Biochemist: The target is a BadM/Rrf2 family transcriptional regulator from Aminomonas paucivorans: MAHVMNLTETLSLAFHSMVYLAERRGPRPCSAREIGDHFGATEPLVTKTLQRLLRTGLIRSCKGPGGGYSLVVPPEEVSLLSIAEAVEGPLKSQGCALKGCNRPPCPVKGLVDAVTERVSQELASKTLAELVECFHGEEETATECTLKHRRRRKKAA

The starting binder is a 65-residue minibinder: WIFYLQLIIALRAHKAETEEELEAAEEEAESLINLVFALTGESATSFKRWARRRFRRRRRRLRRQ

Modelled complex:
């Protein structure tokens, strides 16, 4: 099935939110507002994103004072593919973007399938724990948007 | 597709623990970049420049030990 959801912002937020929750693995859940304030995203977008992640069983919501969201599954057991699919649905359903092409032996479709398979395999083989370590060791460069939005540090020198 | 590619490259560069592993990761990244950008029809030049900086930074870290 083709998917209408191709929101890069939502996808980026999902991965960043999962990293955020993994870094704060403890008894305290994190609110959607807290996550939104940290990444500069609107609370409705964060909430929508987290609700998709809830459906996977990777996180849970907690009620009451100090309620919010917390990671349920150990980061080393969370594949990056599961996060991507929570947002976009199965990646293998992303076929050729050219809707009008109906030639069965299509070289372009073959290329699309190869790219999709390779990307899916890469995401399935990597874990949230690995992503957390990557972000920790390269905080300012792992989030390239941060460098483009946060030039204050270099100009202050 | 670009977001996934950036994520995969960053993870592969970070995971490499030797210069040999880093070179292998860089070669695989180049192959994947060429494949993805062949699909989009866009020039990979800026993206390859970004990727090369990433691997260069990791290489420097490995050499510091």
């Amino acid at each position: 099935m083709a998917h209408v959801m191709n929101l890069t912002e939502t996808l980026s937020l999902a991965f960043h939110s999962m990293v955020y929750l993994a870094e704060r693995r403890g008894p305290r859940p994190c609110s959607a507002r807290e996550i939104g304030d940290h990444f500069g995203a609107t609370e409705p977008l964060v909430t929508k994103t987290l609700q998709r992640l809830l459906r996977t069983g990777l996180i849970r919501s907690c009620k009451g004072p100090g309620g919010g969201y917390s990671l349920v599954v150990p980061p080393e057991e969370v594949s990056l593919l599961s996060i991507a699919e929570a947002v976009e649905g199965p990646l293998k359903s992303q076929g050729c973007a050219l809707k009008g092409c109906n030639r069965p032996p299509c070289p372009v479709k073959g290329l699309v399938d190869a790219v999709t398979e390779r990307v899916s395999q890469e995401l399935a083989s990597k874990t949230l724990a690995e992503l957390v370590e990557c972000f920790h060791g390269e905080e300012e460069t792992a989030t390239e948007c941060t460098l483009k939005h946060r030039r204050r540090r270099k100009k202050a020198a | 597709w670009i977001f996934y590619l950036q994520l995969i490259i960053a993870l592969r560069a970070h995971k490499a623990e030797t210069e040999e592993e880093l070179e292998a990761a860089e070669e695989e990244a180049e192959s994947l970049i060429n494949l993805v950008f062949a699909l989009t029809g866009e020039s990979a030049t800026s993206f390859k420049r970004w990727a090369r900086r990433r691997f260069r930074r990791r290489r420097r870290r490995l050499r510091r030990q």

Where do they meet?

Structural biologist: On a mostly helical target surface, where hydrophobic residues such as Phe15, Val119 and Leu131 mix with charged ones such as Glu88, Lys126 and Glu130. Every structure and outcome here is an in silico prediction from a model, not a measurement.

Biochemist: The starting binder is our first template. What about proline in place of its Glu28 and aspartate in place of Ala38?

Structural biologist: Glu28 lies near the target's like-charged Glu122, and Ala38 touches its Leu111. Predicted binding is essentially unchanged. Pro28's backbone hydrogen-bonds to target Arg118 and Asp38 keeps the Leu111 contact, for no net gain.

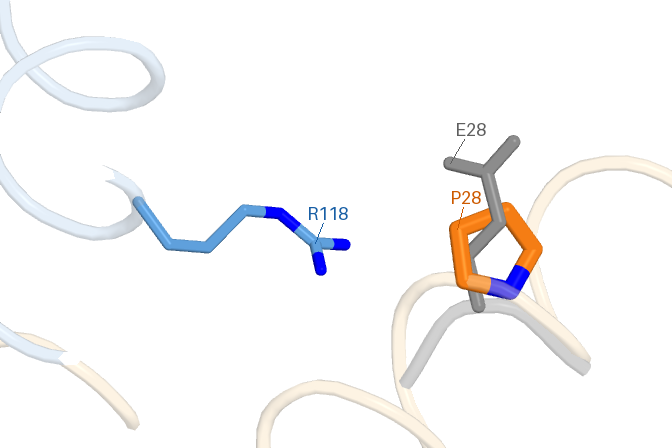
Proline in place of Glu28 near Arg118, with the old side chain gray, the new one orange and target residues blue. Throughout, dashed lines are the polar contacts of just the one model drawn; some don't hold up in repeat predictions, and the text doesn't count them.

Biochemist: Lysine in place of Tyr4, with proline in place of Arg61?

Structural biologist: Tyr4 nestles among target Leu11, Ala84, Val119 and Leu123 and hydrogen-bonds to Glu88; Arg61 pairs with target Glu138. This candidate scores below the template, with no reliable pose. Lysine may suit that greasy pocket poorly, though proline could also disrupt the binder's third helix.

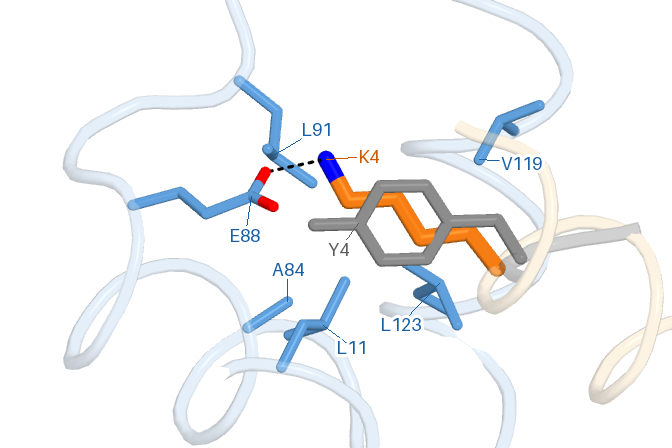
Lysine in place of Tyr4, with target Leu11, Glu88 and Val119.

Biochemist: Histidine in place of Tyr4, phenylalanine in place of Ile8 and valine in place of Leu39?

Structural biologist: Besides Tyr4's pocket, these involve target Val119 and Glu122 under Ile8, and Leu111, Val112 and Val115 under Leu39. Predicted binding is reduced, and the placement is uncertain. Histidine might underfill the pocket, or phenylalanine crowd its neighbours.

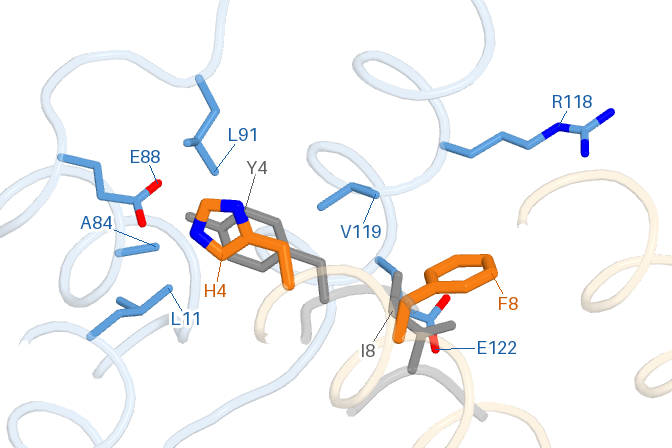
Histidine in place of Tyr4 and phenylalanine in place of Ile8, with target Glu88, Val119 and Glu122.

Biochemist: Suppose tyrosine goes in place of Ile8, Trp50 and Arg54.

Structural biologist: Ile8 rests on target Val119 and Glu122, Trp50 hydrogen-bonds to its Glu144, and Arg54 pairs with its Glu138. We expect a weaker binder. Without a dependable pose, crowding at position 8 is only one possibility.

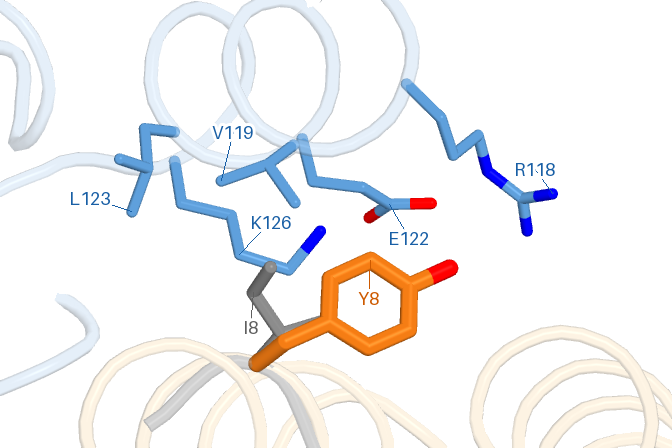
Tyrosine in place of Ile8, laid onto the template's pose beside target Val119 and Glu122.

Biochemist: Serine in place of Arg12, and glutamine in place of both Leu35 and Arg54?

Structural biologist: Arg12 pairs with target Glu122 but sits near the positive Arg118 and Lys126. Leu35 covers target Leu111, Ala114 and Val115, and Arg54 has its salt bridge. The candidate scores about level with the template. Both salt bridges go, while Gln35 hydrogen-bonds to target Arg118. Relief of repulsion and new polar contacts may offset the losses.

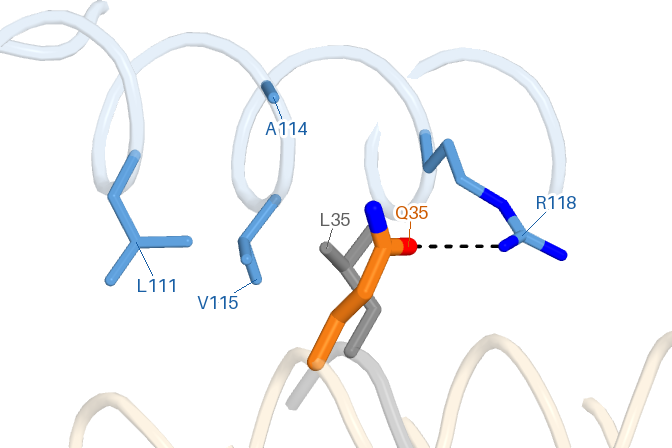
Glutamine in place of Leu35, with target Leu111, Val115 and Arg118.

Biochemist: And alanine in place of Leu35, with asparagine in place of Arg61?

Structural biologist: Those residues contact the target's Leu111 patch and Glu138, respectively. Predicted binding holds steady. Ala35 only grazes target Val115 and Asn61 has no lasting partner, so neither original contact seems essential.

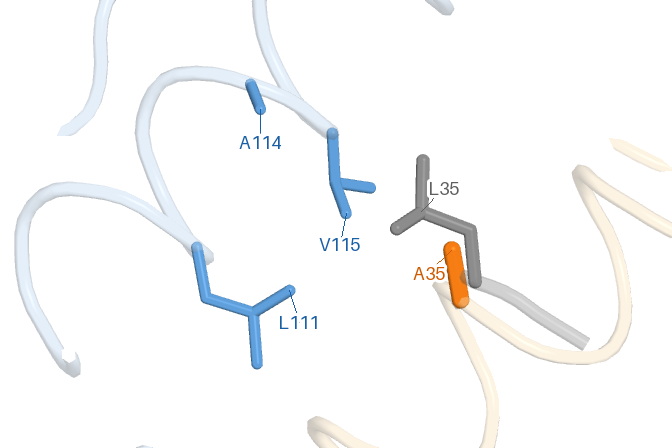
Alanine in place of Leu35, with target Leu111, Ala114 and Val115.

Biochemist: Leucine in place of Trp1, threonine in place of Ile8 and methionine in place of Leu39?

Structural biologist: Trp1 lies across target Val115, Thr116 and Val119, a stretch that Ile8 and Leu39 also touch. The result scores below the template and has no trustworthy pose. A smaller residue at position 1 and a more polar one at 8 may bury less hydrophobic surface.

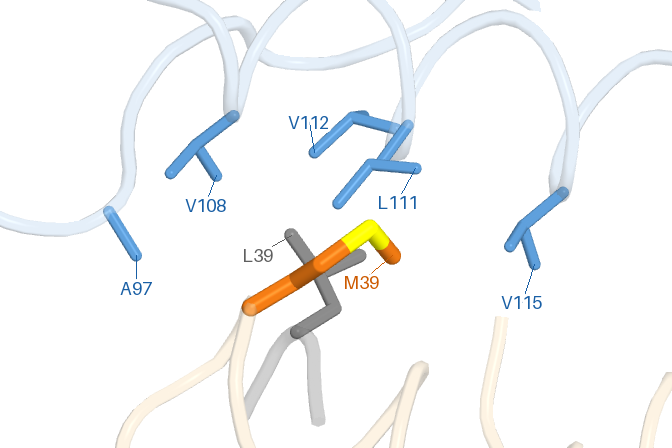
Methionine in place of Leu39, with target Leu111, Val112 and Val115.

Biochemist: What of tryptophan in place of Ile8 and isoleucine in place of Val36?

Structural biologist: Ile8 sits against target Val119 and Glu122, while Val36 just brushes Val115. Predicted binding drops, and the pose is unresolved. Every candidate replacing Ile8 fares worse, suggesting a need for a medium-sized hydrophobic side chain, although none changes it alone.

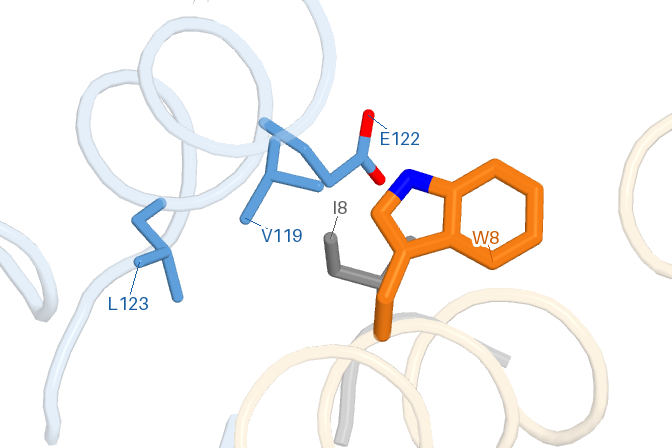
Tryptophan in place of Ile8, with target Val119, Glu122 and Leu123.

Biochemist: Asparagine in place of His14, arginine in place of Leu32 and serine in place of Arg54?

Structural biologist: His14 touches target Glu133 and Cys134, Leu32 leans on its Arg118, and Arg54 pairs with its Glu138. This is expected to be a weaker binder, with no convincing placement. Arg32 could repel Arg118, or the short Asn14 could lose packing.

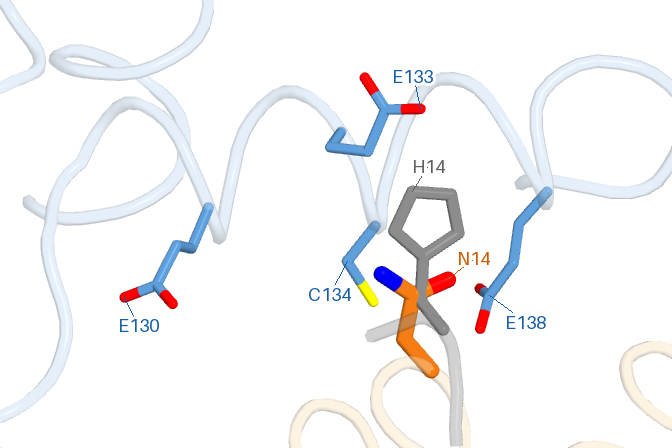
Asparagine in place of His14, with target Glu133 and Cys134.

Biochemist: Valine in place of the binder's Leu11, and arginine in place of His14?

Structural biologist: Leu11 contacts target Lys126, Glu130, Leu131 and Cys134, next to His14's site. This candidate scores above the template and replaces it. Val11 keeps most of those partners, Arg14 rests on Cys134, and binder Ile8 now reaches target Leu123. The smaller valine may let the helix settle, while arginine suits the acidic surroundings.

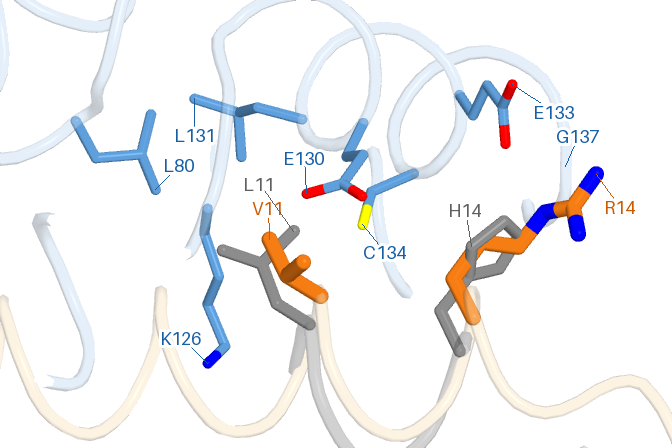
Valine in place of Leu11 and arginine in place of His14, with target Leu131, Glu133 and Cys134.

Biochemist: On that template, alanine in place of Phe3 and lysine in place of Arg12?

Structural biologist: Phe3 covers target Leu11, Ser12 and Phe15; Arg12 pairs with target Glu122 near Lys126. Predicted binding barely moves. Lys12 preserves both attraction and repulsion. Ala3 hardly reaches the target, so the ring appears dispensable here.

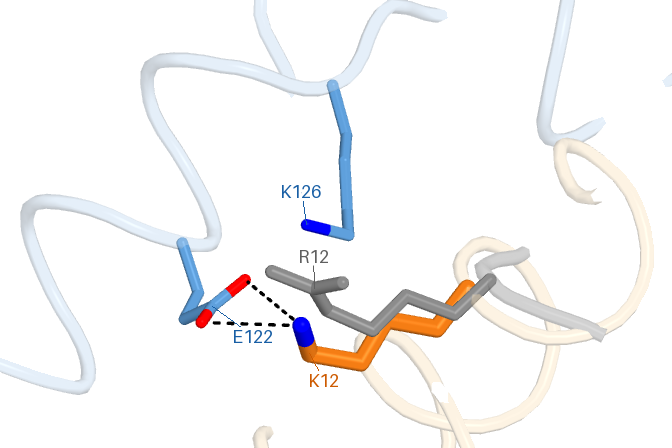
Lysine in place of Arg12, with target Glu122 and Lys126.

Biochemist: Histidine in place of Phe3, with alanine in place of Leu7?

Structural biologist: Both original residues touch target Phe15, and Leu7 also meets Leu131. The candidate scores far below the template, without a credible pose. Since position 3 tolerates alanine, losing Leu7's hydrophobic bulk is the likelier cause, though a polar histidine could contribute.

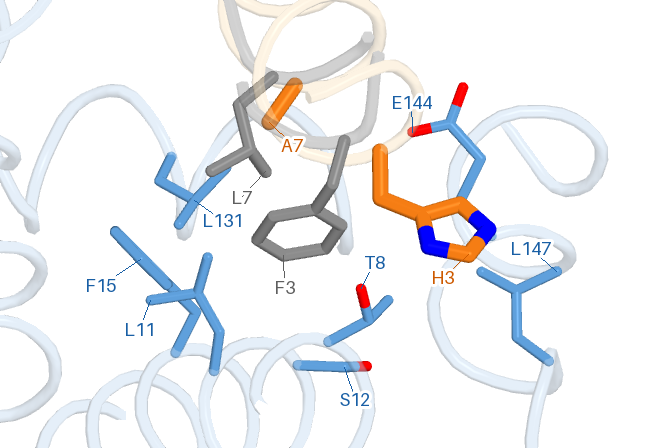
Histidine in place of Phe3 and alanine in place of Leu7, laid onto the template's pose near target Phe15 and Leu131.

Biochemist: Methionine in place of Ala10 and serine in place of Arg12?

Structural biologist: Ala10 scarcely reaches target Cys134, and Arg12 sits between its Glu122 and Lys126. Predicted binding is improved, making this the template. Met10 packs against Cys134, while Ser12 gives up both salt bridge and repulsion. Added packing is a plausible reason, since Ser12 also appears in an earlier level candidate, but neither edit is isolated.

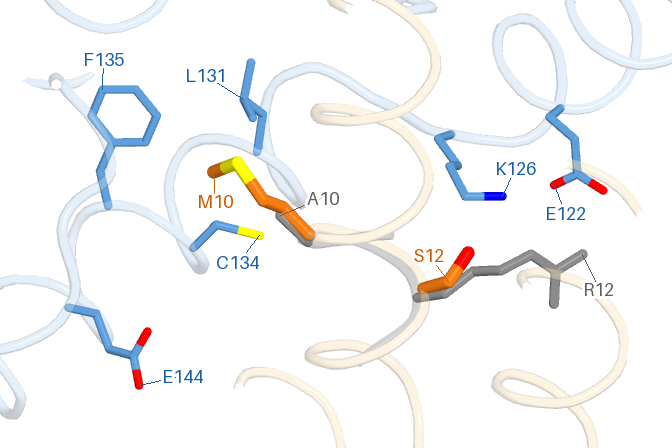
Serine in place of Arg12 and methionine in place of Ala10, with target Glu122, Lys126 and Cys134.

Biochemist: Arginine in place of Lys15 and valine in place of Leu39?

Structural biologist: Lys15 forms a salt bridge with target Glu130, and Leu39 covers its Leu111, Val112 and Val115. Predicted binding stays about the same, so the template stands. Val39 keeps those partners. Arg15 retains the bridge and hydrogen-bonds to target Ser125's backbone, perhaps offset by nearing the positive Lys126.

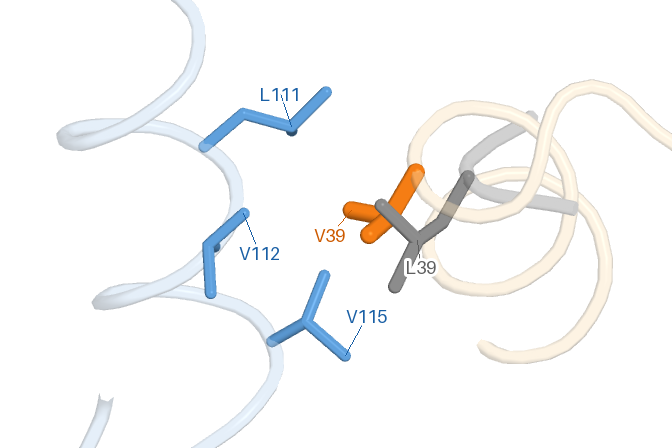
Valine in place of Leu39, with target Leu111, Val112 and Val115.

Biochemist: Methionine in place of Trp1, tyrosine in place of Phe3 and phenylalanine in place of Trp50?

Structural biologist: Trp1 spans target Val115, Thr116 and Val119, Phe3 covers its Leu11, Ser12 and Phe15, and Trp50 now has no steady partner. This is expected to be a much stronger binder and becomes the template. Met1 keeps Val119, Tyr3 keeps phenylalanine's partners, and Phe50 skims target Glu144. Binder Tyr4 gains target Phe15, hinting at a reseated helix, but the contacts don't explain so large a gain.

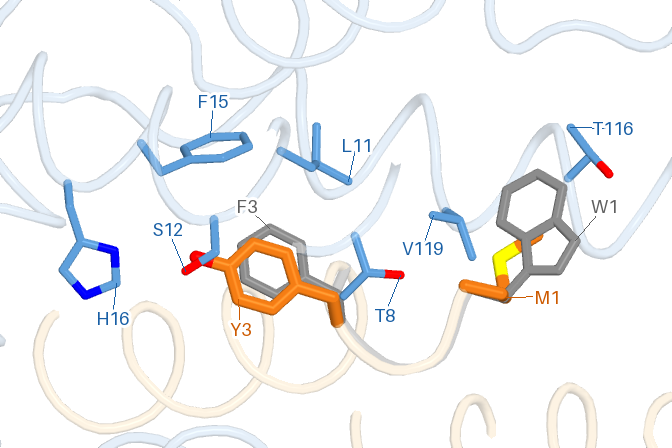
Tyrosine in place of Phe3 and methionine in place of Trp1, with target Leu11, Phe15 and Val119.

Biochemist: Valine in place of Gln6 and lysine in place of Arg14?

Structural biologist: Gln6 grazes target Cys145, Thr146 and Leu147. In this template Arg14 rests on target Cys134 and forms a salt bridge with Glu133. Predicted binding is reduced. Val6 has no steady contact, Lys14 pairs with target Glu138 instead, and binder Lys15 loses a hydrogen bond to target Ser125. Positive charge alone may not be enough at position 14.

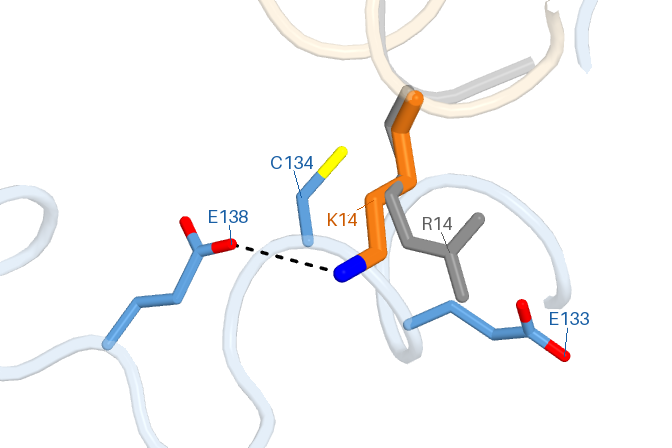
Lysine in place of Arg14, with target Glu133, Cys134 and Glu138.

Biochemist: Methionine in place of Arg14, with tyrosine in place of Leu32?

Structural biologist: Arg14 has that bridge to target Glu133, and Leu32 lies against target Arg118. This one scores far below the template. Tyr32 still touches Arg118, and Met14 packs on target Glu130, Glu133 and Cys134 without a salt bridge. Leaving those acids without its positive charge probably hurts, though the bulkier tyrosine may too.

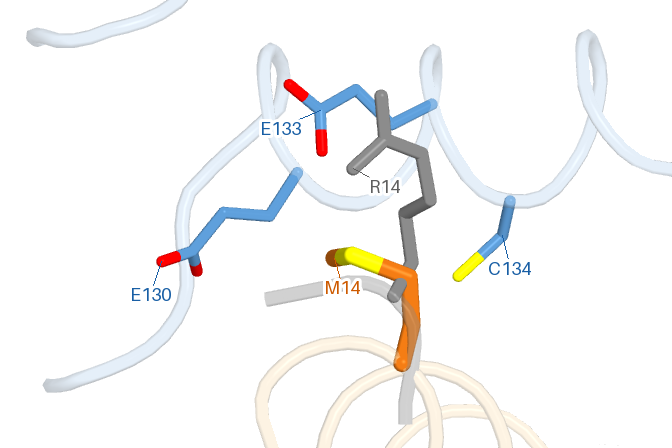
Methionine in place of Arg14, with target Glu130, Glu133 and Cys134.

Biochemist: Arginine in place of both Gln6 and Lys15, and valine in place of Leu39?

Structural biologist: Gln6 lightly touches the target around Thr146, Lys15 engages its Ser125 and Glu130, and Leu39 covers its Leu111 patch. Predicted binding is improved, and this becomes the template. Arg15 and Val39 keep those contacts, with Arg15 again near target Lys126, while Arg6 brushes target Glu144. Attraction to that acid may help, as the other two edits were neutral together, but that was on a different template.

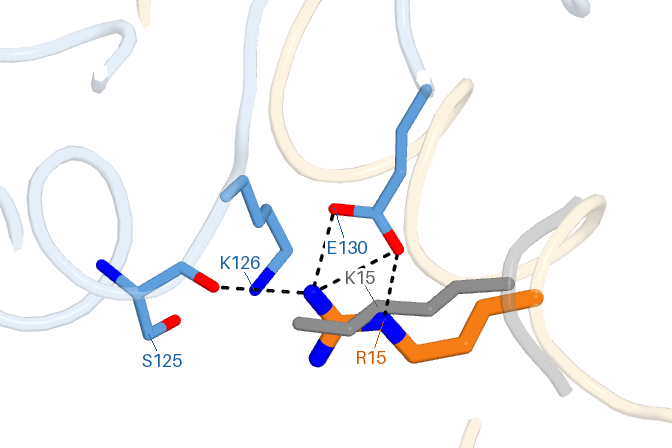
Arginine in place of Lys15, with target Ser125, Lys126 and Glu130.

Biochemist: Which design is best overall?

Structural biologist: That last candidate, which scores far above the start and has a confidently predicted interface: MIYYLRLIIMVSARRAETEEELEAAEEEAESLINLVFAVTGESATSFKRFARRRFRRRRRRLRRQ

It carries Met1, Tyr3, Arg6, Met10, Val11, Ser12, Arg14, Arg15, Val39 and Phe50.

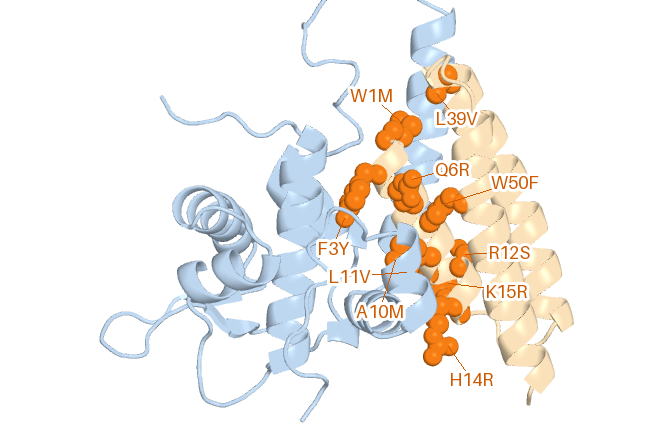
The final complex, target pale blue and binder pale orange, with side chains that differ from the start as orange spheres.

Biochemist: So what does this target want from a binder?

Structural biologist: The predictions favor an interface carried by the binder's first helix, though grouped edits leave individual roles inferred. Tyr4 fills a hydrophobic pocket and hydrogen-bonds to target Glu88. Leu7 and Tyr3 cover target Phe15, and Ile8 supplies moderate bulk against target Leu123. Met1, Met10 and a compact Val11 add packing at target Val119, Cys134 and Leu131, respectively. The target's acidic edge around Glu130 and Glu133 favors arginine at binder position 14 and either arginine or lysine at 15. On the second helix, leucine or valine at 39 suits the target's Leu111 patch, while position 35 and the third helix's salt bridges look negotiable.

The predictions argue against replacing Tyr4 with lysine or histidine, shrinking Leu7, putting aromatic or polar residues at 8, removing the charge at 14, or putting arginine or tyrosine at 32.